Shaping a minibinder against ribosomal protein uL23

The site on large ribosomal subunit protein uL23 from Anaeromyxobacter dehalogenans posed a problem of mixed chemistry. Greasy side chains lay beside charged ones and stretches of polar backbone. Covering a greasy surface is generally favorable, but stripping water from a polar group has a cost, and a binder here had to balance the two.

Variants of a 90-residue minibinder were each compared with the best design so far, called the template. All structures and outcomes here were computed, and none was measured.

Target sequence: MNLAVQDVVKRPLITEKAERAREASRQYAFEVHRDATKIQVKQAVEKLFNVHVLDVRTAIARGKNKRVGRNVGRRPNWKKAYVTLKEGDTIALFEGT

Starting binder sequence: QIFNLRRDDPLPLRYMSRRQQRMARALIRVSREEGVLGKEYTLELVSDTNLVIRTNGINVLINLLEEDVAAVIIFDARTGDMKPMEVELQ

Backbone model:
């Protein structure tokens, strides 16, 4: 399935752990489309942010249980990606936070 | 190069390439249309194809995709919400 570049990367993860990873190792964490491949993530990040990506790692995060009316439902699993940039590259969009 | 600007200041076009001028106009237009452009903002010329504004905890990036097409990404640094869109350059 061909995903549009803007549909591959959904949002950055802005946790304290993610912030430390950006500072320490140029590793940026994102929520991505669940069907996105590592190649699609690499290409989307490079195109959207004008950077060179050295490595992409992905993992499926388990959705938490939630209450839906009288029943207990489950949030969908979601995909996260860890993107490592070439030395000297940063994503200016997230700087100044 | 970073410029400190007020909402209604003219863009510093003499410091920009033709391509950067087109992208800067689109970036400001979209930021106003989306209601995120504050009274003051900074404009950073990151590269010939990438510009960023920062205003009121909102960052808006534009990056060239094709000759007349760019991605605009609105990022709310306080919430982590991100809204990417594709725009045509004039």

1. Pro84Ile changed a residue on the binder's sixth strand that rested against the target's Gln6. With this substitution, the binder was predicted to bind more strongly. Ile84 kept that contact and also reached the target's Leu48, although the binder's Met82 lost touch with target Val9. Isoleucine's branched shape probably suited both the strand and this patch. The variant became the template.

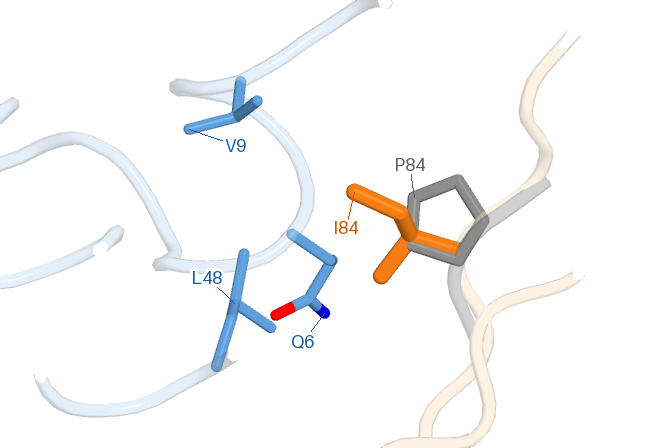
Pro84Ile beside Gln6, Val9 and Leu48, with the old side chain in gray, the new one in orange and target residues in blue. Only one of the repeated predictions is pictured each time, with dashes for its possible hydrogen bonds; the text goes by what most predictions agree on, which may be fewer bonds.

2. Leu61Met altered a fourth-strand residue that touched the target's Leu93. Swapping in methionine gave a stronger predicted binder. Met61 lay against both Phe49 and Leu93 of the target, while the binder's Val46 and Val52 picked up contacts with target Ala92. The longer, more flexible chain seemed to span the hydrophobic surface better, and it was carried forward.

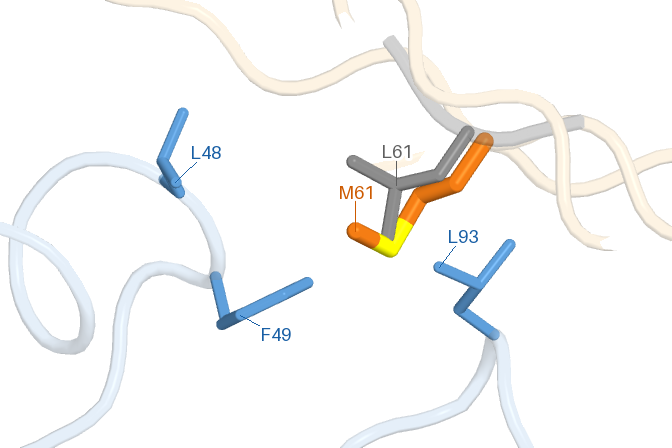
Leu61Met with the target's Leu48, Phe49 and Leu93.

3. Asn63Met, on the same strand, replaced an amide that hydrogen-bonded to the backbone of the target's Leu48. In predicted binding, the advantage went to the template by a wide margin. Met63 touched target Leu48, Phe49 and Asn50 but made no hydrogen bond, and the binder's Val46, Val52 and Ala77 lost their contacts. Extra packing here apparently could not pay for those losses.

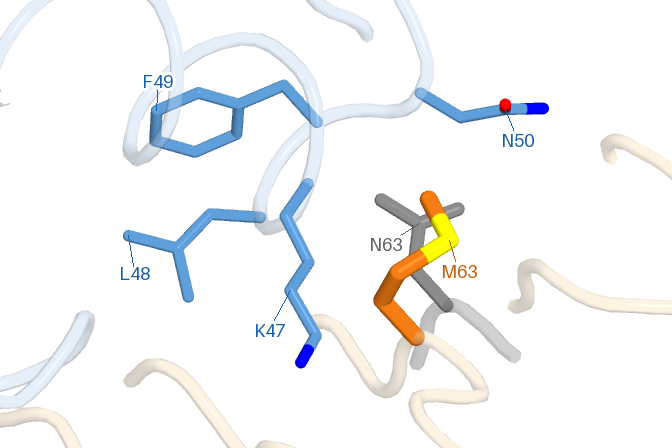
Asn63Met with the target's Lys47, Leu48, Phe49 and Asn50.

4. Phe75Ala shortened a fifth-strand side chain that sat against the target's Pro12, Ile14, Leu93 and Phe94. Computed affinity turned out much lower. The variant could not be placed reliably on the target, so its contacts were unknown. The ring had probably served as an anchor, filling a space far too large for a methyl group.

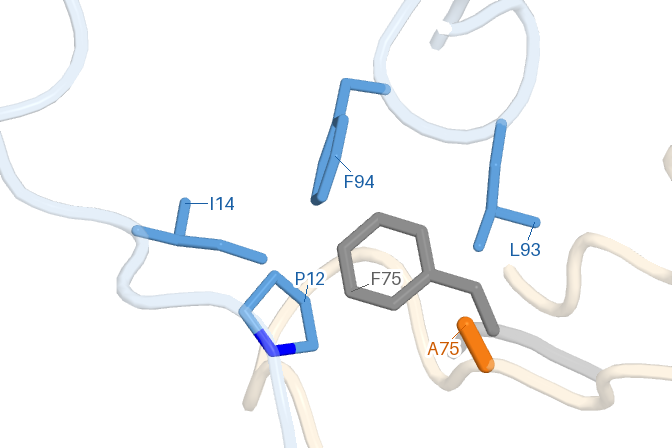
Phe75Ala with the target's Pro12, Ile14, Leu93 and Phe94.

5. Ile73Val took one carbon from a fifth-strand residue touching the target's Leu48, Phe49 and Leu93. Edited this way, the binder was expected to bind less strongly. Val73 still met Leu48 and Leu93 but no longer reached Phe49. Since both side chains suit a strand, the shorter reach was the likely cause.

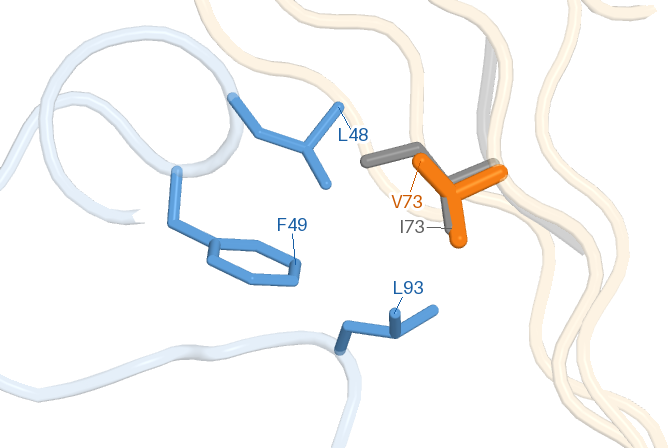
Ile73Val with the target's Leu48, Phe49 and Leu93.

6. Gly80Tyr put a ring on a sixth-strand residue whose backbone hydrogen-bonded to the target's Arg11. With tyrosine swapped in, the design ended up a weaker predicted binder. The hydrogen bond survived and Tyr80 added a contact with target Ile14, so the contacts did not explain the result. Perhaps the backbone here preferred a shape that glycine adopts more easily.

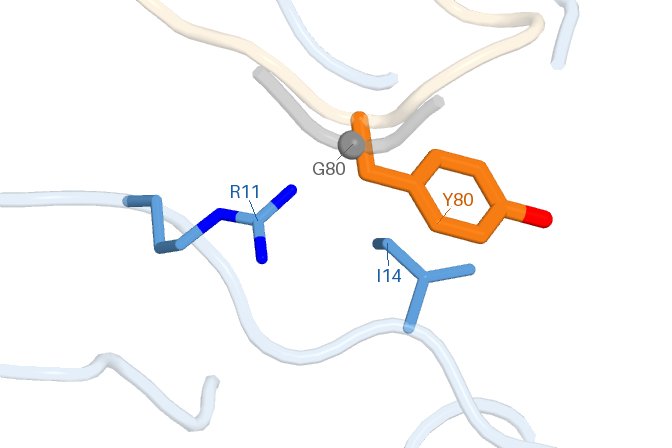
Gly80Tyr with the target's Arg11 and Ile14.

7. Ile84His placed a polar ring where the binder's isoleucine met the target's Gln6 and Leu48. The modelled binding comparison favored the template. His84 touched the same two residues, but the binder's Ile73 lost contact with target Phe49. Histidine may have been a poorer partner for the greasy Leu48 and unsettled the packing nearby.

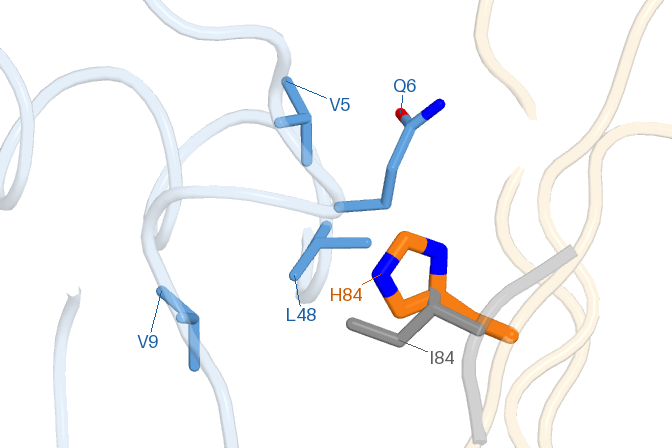
Ile84His with the target's Val5, Gln6, Val9 and Leu48.

8. Ile84Leu exchanged that same isoleucine, lying against target Gln6 and Leu48, for its isomer. Predicted affinity came out far lower. Leu84 retained both partners, leaving no obvious explanation in the contacts. One possibility was that branching next to the backbone, which isoleucine has and leucine, histidine and the original proline do not offer in the same form, helped hold the strand in shape.

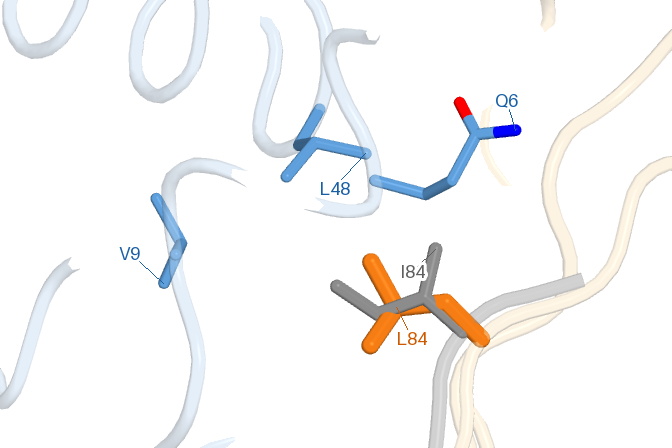
Ile84Leu with the target's Gln6, Val9 and Leu48.

9. Asn63Arg introduced a long, positive side chain in place of the binder's amide bonded to the backbone of target Leu48. The resulting binder was predicted to hold the target less tightly. Arg63 hydrogen-bonded instead to the target's Lys47 backbone and to Asn50, and leaned on Leu48 and Asn50. Keeping a backbone bond may explain why it lost less than methionine, while its flexibility or its charge near Lys47 may have left it behind asparagine.

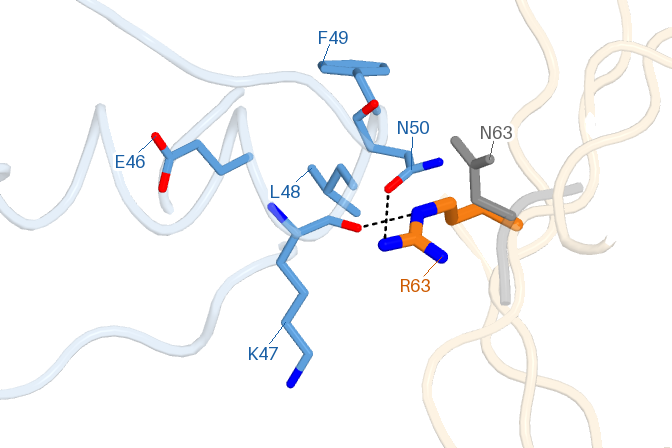
Asn63Arg with the target's Glu46, Lys47, Leu48, Phe49 and Asn50.

10. Asn63Asp turned the same amide, the partner of the target's Leu48 backbone, into a carboxylate of similar size. The swap produced a much weaker binder in the prediction. Asp63 touched Leu48 without hydrogen-bonding to it. A charged aspartate side chain cannot donate a hydrogen to a backbone carbonyl, so this result, like the methionine one, suggested that the position needed a donor.

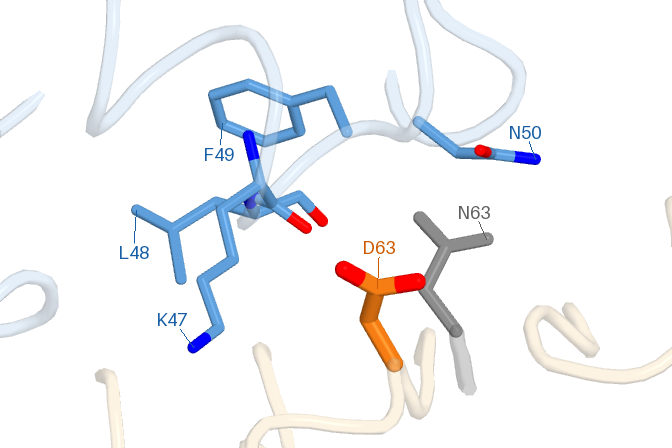
Asn63Asp with the target's Lys47, Leu48, Phe49 and Asn50.

11. Asn59Leu changed a fourth-strand residue that touched the target's Leu93 and hydrogen-bonded to the backbone of Leu93 and Glu95. The template held a large advantage in computed binding. Leu59 lay against target Ala92 and Leu93, but both bonds vanished, as did those from the binder's Arg54 to the Ala92 and Glu95 backbone. Elsewhere on the binder, Met61 and Asn63 gained packing and Val46 lost it. Leucine had probably disrupted a connected polar network.

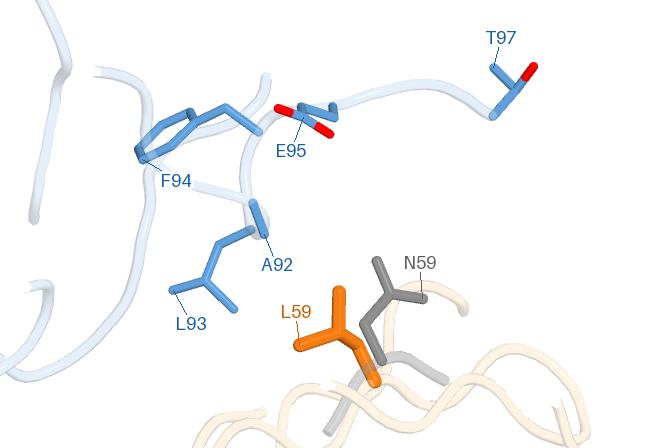
Asn59Leu with the target's Ala92, Leu93, Phe94, Glu95 and Thr97.

12. Arg54Lys kept the positive charge of a third-strand residue that hydrogen-bonded to the target backbone at Ala92 and Glu95. Modelled affinity turned out lower. Lys54 bonded only to Glu95, and the binder's Val46 came away from Ala92. Arginine's broad guanidinium group could evidently bridge two backbone sites more readily than lysine's single amine, a likely source of the difference.

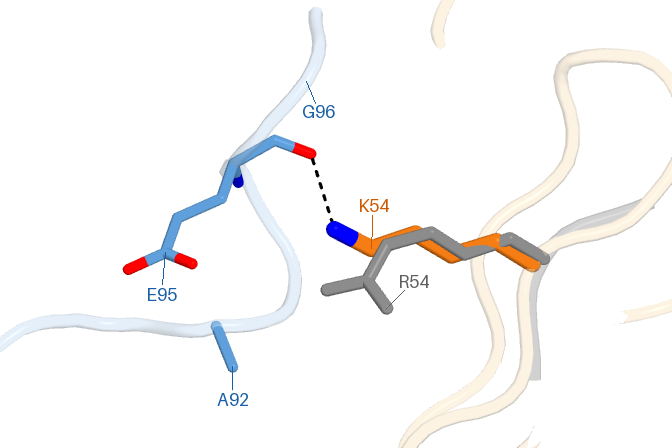
Arg54Lys with the target's Ala92, Glu95 and Gly96.

13. Asn59Arg lengthened the binder residue that rested on target Leu93 and bonded to the Leu93 and Glu95 backbone. This variant was predicted to bind about as strongly as the template. Arg59 reproduced those contacts, though the binder's Val46 and Val52 left target Ala92 and its Arg54 lost the bond to Glu95. Set beside leucine, this suggested that hydrogen bonding mattered more here than size. The template kept Asn59.

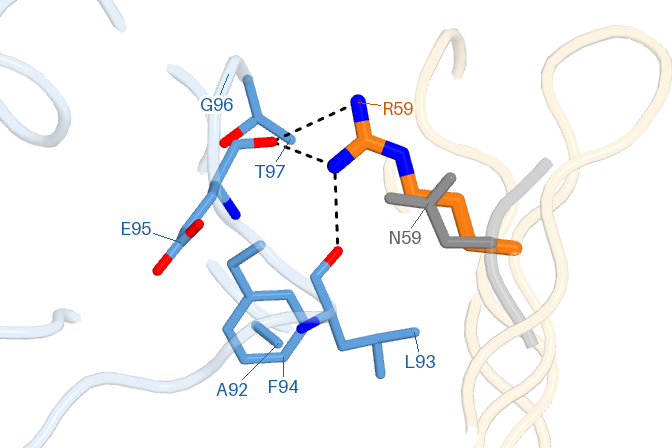
Asn59Arg with the target's stretch from Ala92 to Thr97.

14. Glu86Ile replaced a sixth-strand residue that had no consistent contact with the target. With isoleucine in place, the design ended up a stronger predicted binder. Ile86 settled against the target's Gln6, which the binder's Ile84 also touched. It probably extended the packed surface while favoring the strand's conformation. This variant became the template.

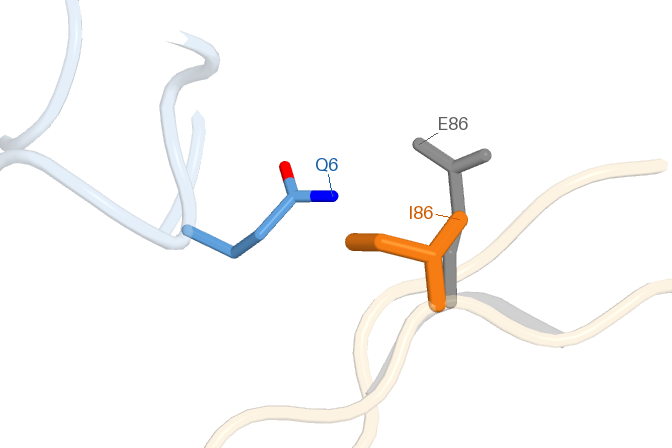
Glu86Ile with the target's Gln6.

15. Ile86Arg put a positive side chain where that new isoleucine met the target's Gln6. The advantage in predicted binding went to the template. Arg86 only grazed Gln6, and two hydrogen bonds disappeared: binder Asn63 to the target's Leu48 backbone, and the binder's Thr79 backbone to target Arg11. With either charge trailing isoleucine, the position seemed to prefer compact, nonpolar packing.

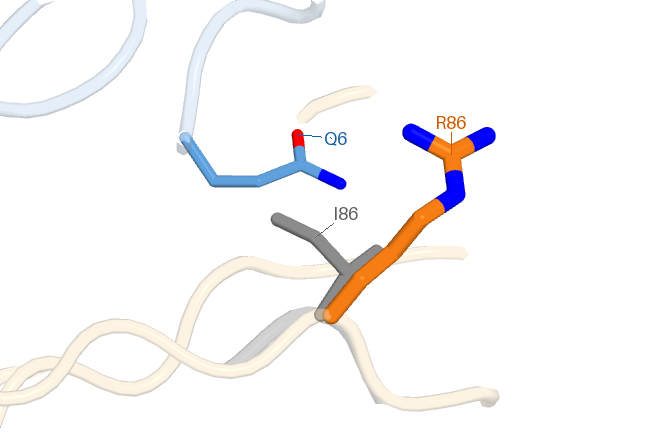
Ile86Arg with the target's Gln6.

16. Met82Tyr altered a sixth-strand residue nestled against the target's Arg11, Pro12 and Phe94. Expected affinity was much lower afterward. Tyr82 touched target Lys10, Arg11 and Pro12 but not Phe94. The binder's Thr79 and Gly80 lost their backbone bonds to Arg11 and its Ile73 left target Leu48, although its Arg54 gained packing with target Glu95. The rigid ring probably could not fit where methionine had, and displaced its neighbors.

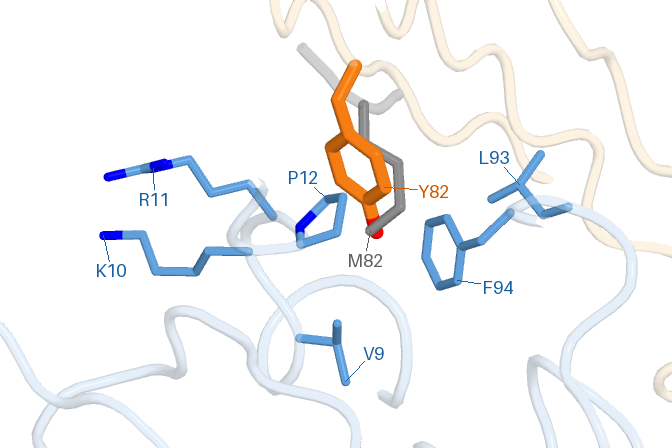
Met82Tyr with the target's Val9, Lys10, Arg11, Pro12, Leu93 and Phe94.

17. Phe75Ile put an aliphatic side chain in place of the binder's ring among target Pro12, Ile14, Leu93 and Phe94. So changed, the binder was predicted to bind far less strongly. Ile75 missed Ile14 while keeping the other partners, and the binder's Met82 lost contact with Phe94. Together with the alanine variant, this implied that greasiness alone was insufficient and that the ring's size and shape mattered.

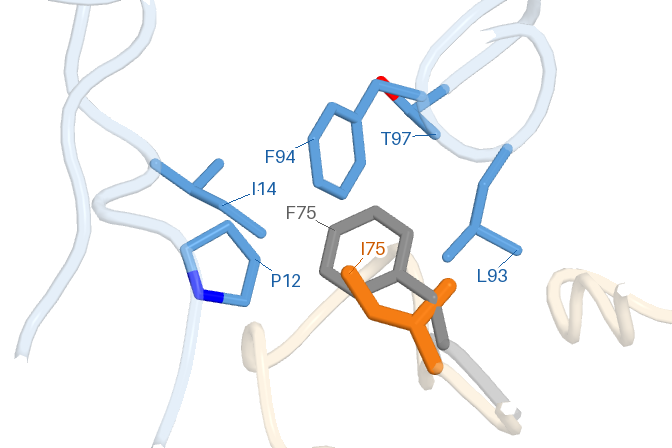
Phe75Ile with the target's Pro12, Ile14, Leu93, Phe94 and Thr97.

The best design overall was variant 14, which carried Pro84Ile, Leu61Met and Glu86Ile. It was predicted to bind far better than the starting design, and its interface was modelled with confidence.

Final binder sequence: QIFNLRRDDPLPLRYMSRRQQRMARALIRVSREEGVLGKEYTLELVSDTNLVIRTNGINVMINLLEEDVAAVIIFDARTGDMKIMIVELQ

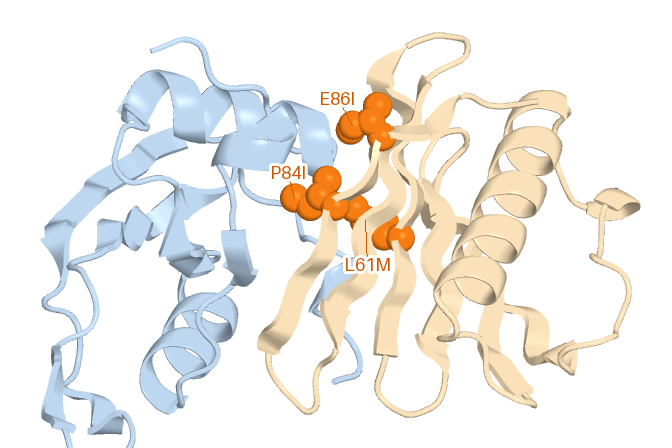
The whole final complex, with the target in pale blue, the binder in pale orange and side chains that differ from the start as orange spheres.

The predictions favored a binder whose strands laid well-fitted hydrophobic side chains across the target. Phe75 supplied an aromatic ring for target Pro12, Ile14, Leu93 and Phe94. Met61 and Ile73 were long enough to reach both Phe49 and Leu93 of the target, and flexible Met82 fitted against target Arg11, Pro12 and Phe94. Near target Gln6, isoleucine was the best residue tried at both binder positions 84 and 86.

Around that surface, the predictions favored hydrogen-bond donors facing the target's backbone: arginine at binder position 54, asparagine or arginine at 59, and asparagine at 63. Target Arg11 was held by the backbone of the binder's Thr79 and Gly80 and by a salt bridge from Asp81, though no variant tested that bridge.

The changes to avoid, by these predictions, were smaller side chains at binder positions 73 and 75, tyrosine at 80 or 82, a charge at 86, and side chains unable to donate a hydrogen bond at 59 or 63. Even lysine for Arg54 or leucine for Ile84 reduced predicted binding, so shape seemed to count alongside chemical class, and touching more of the target did not reliably help.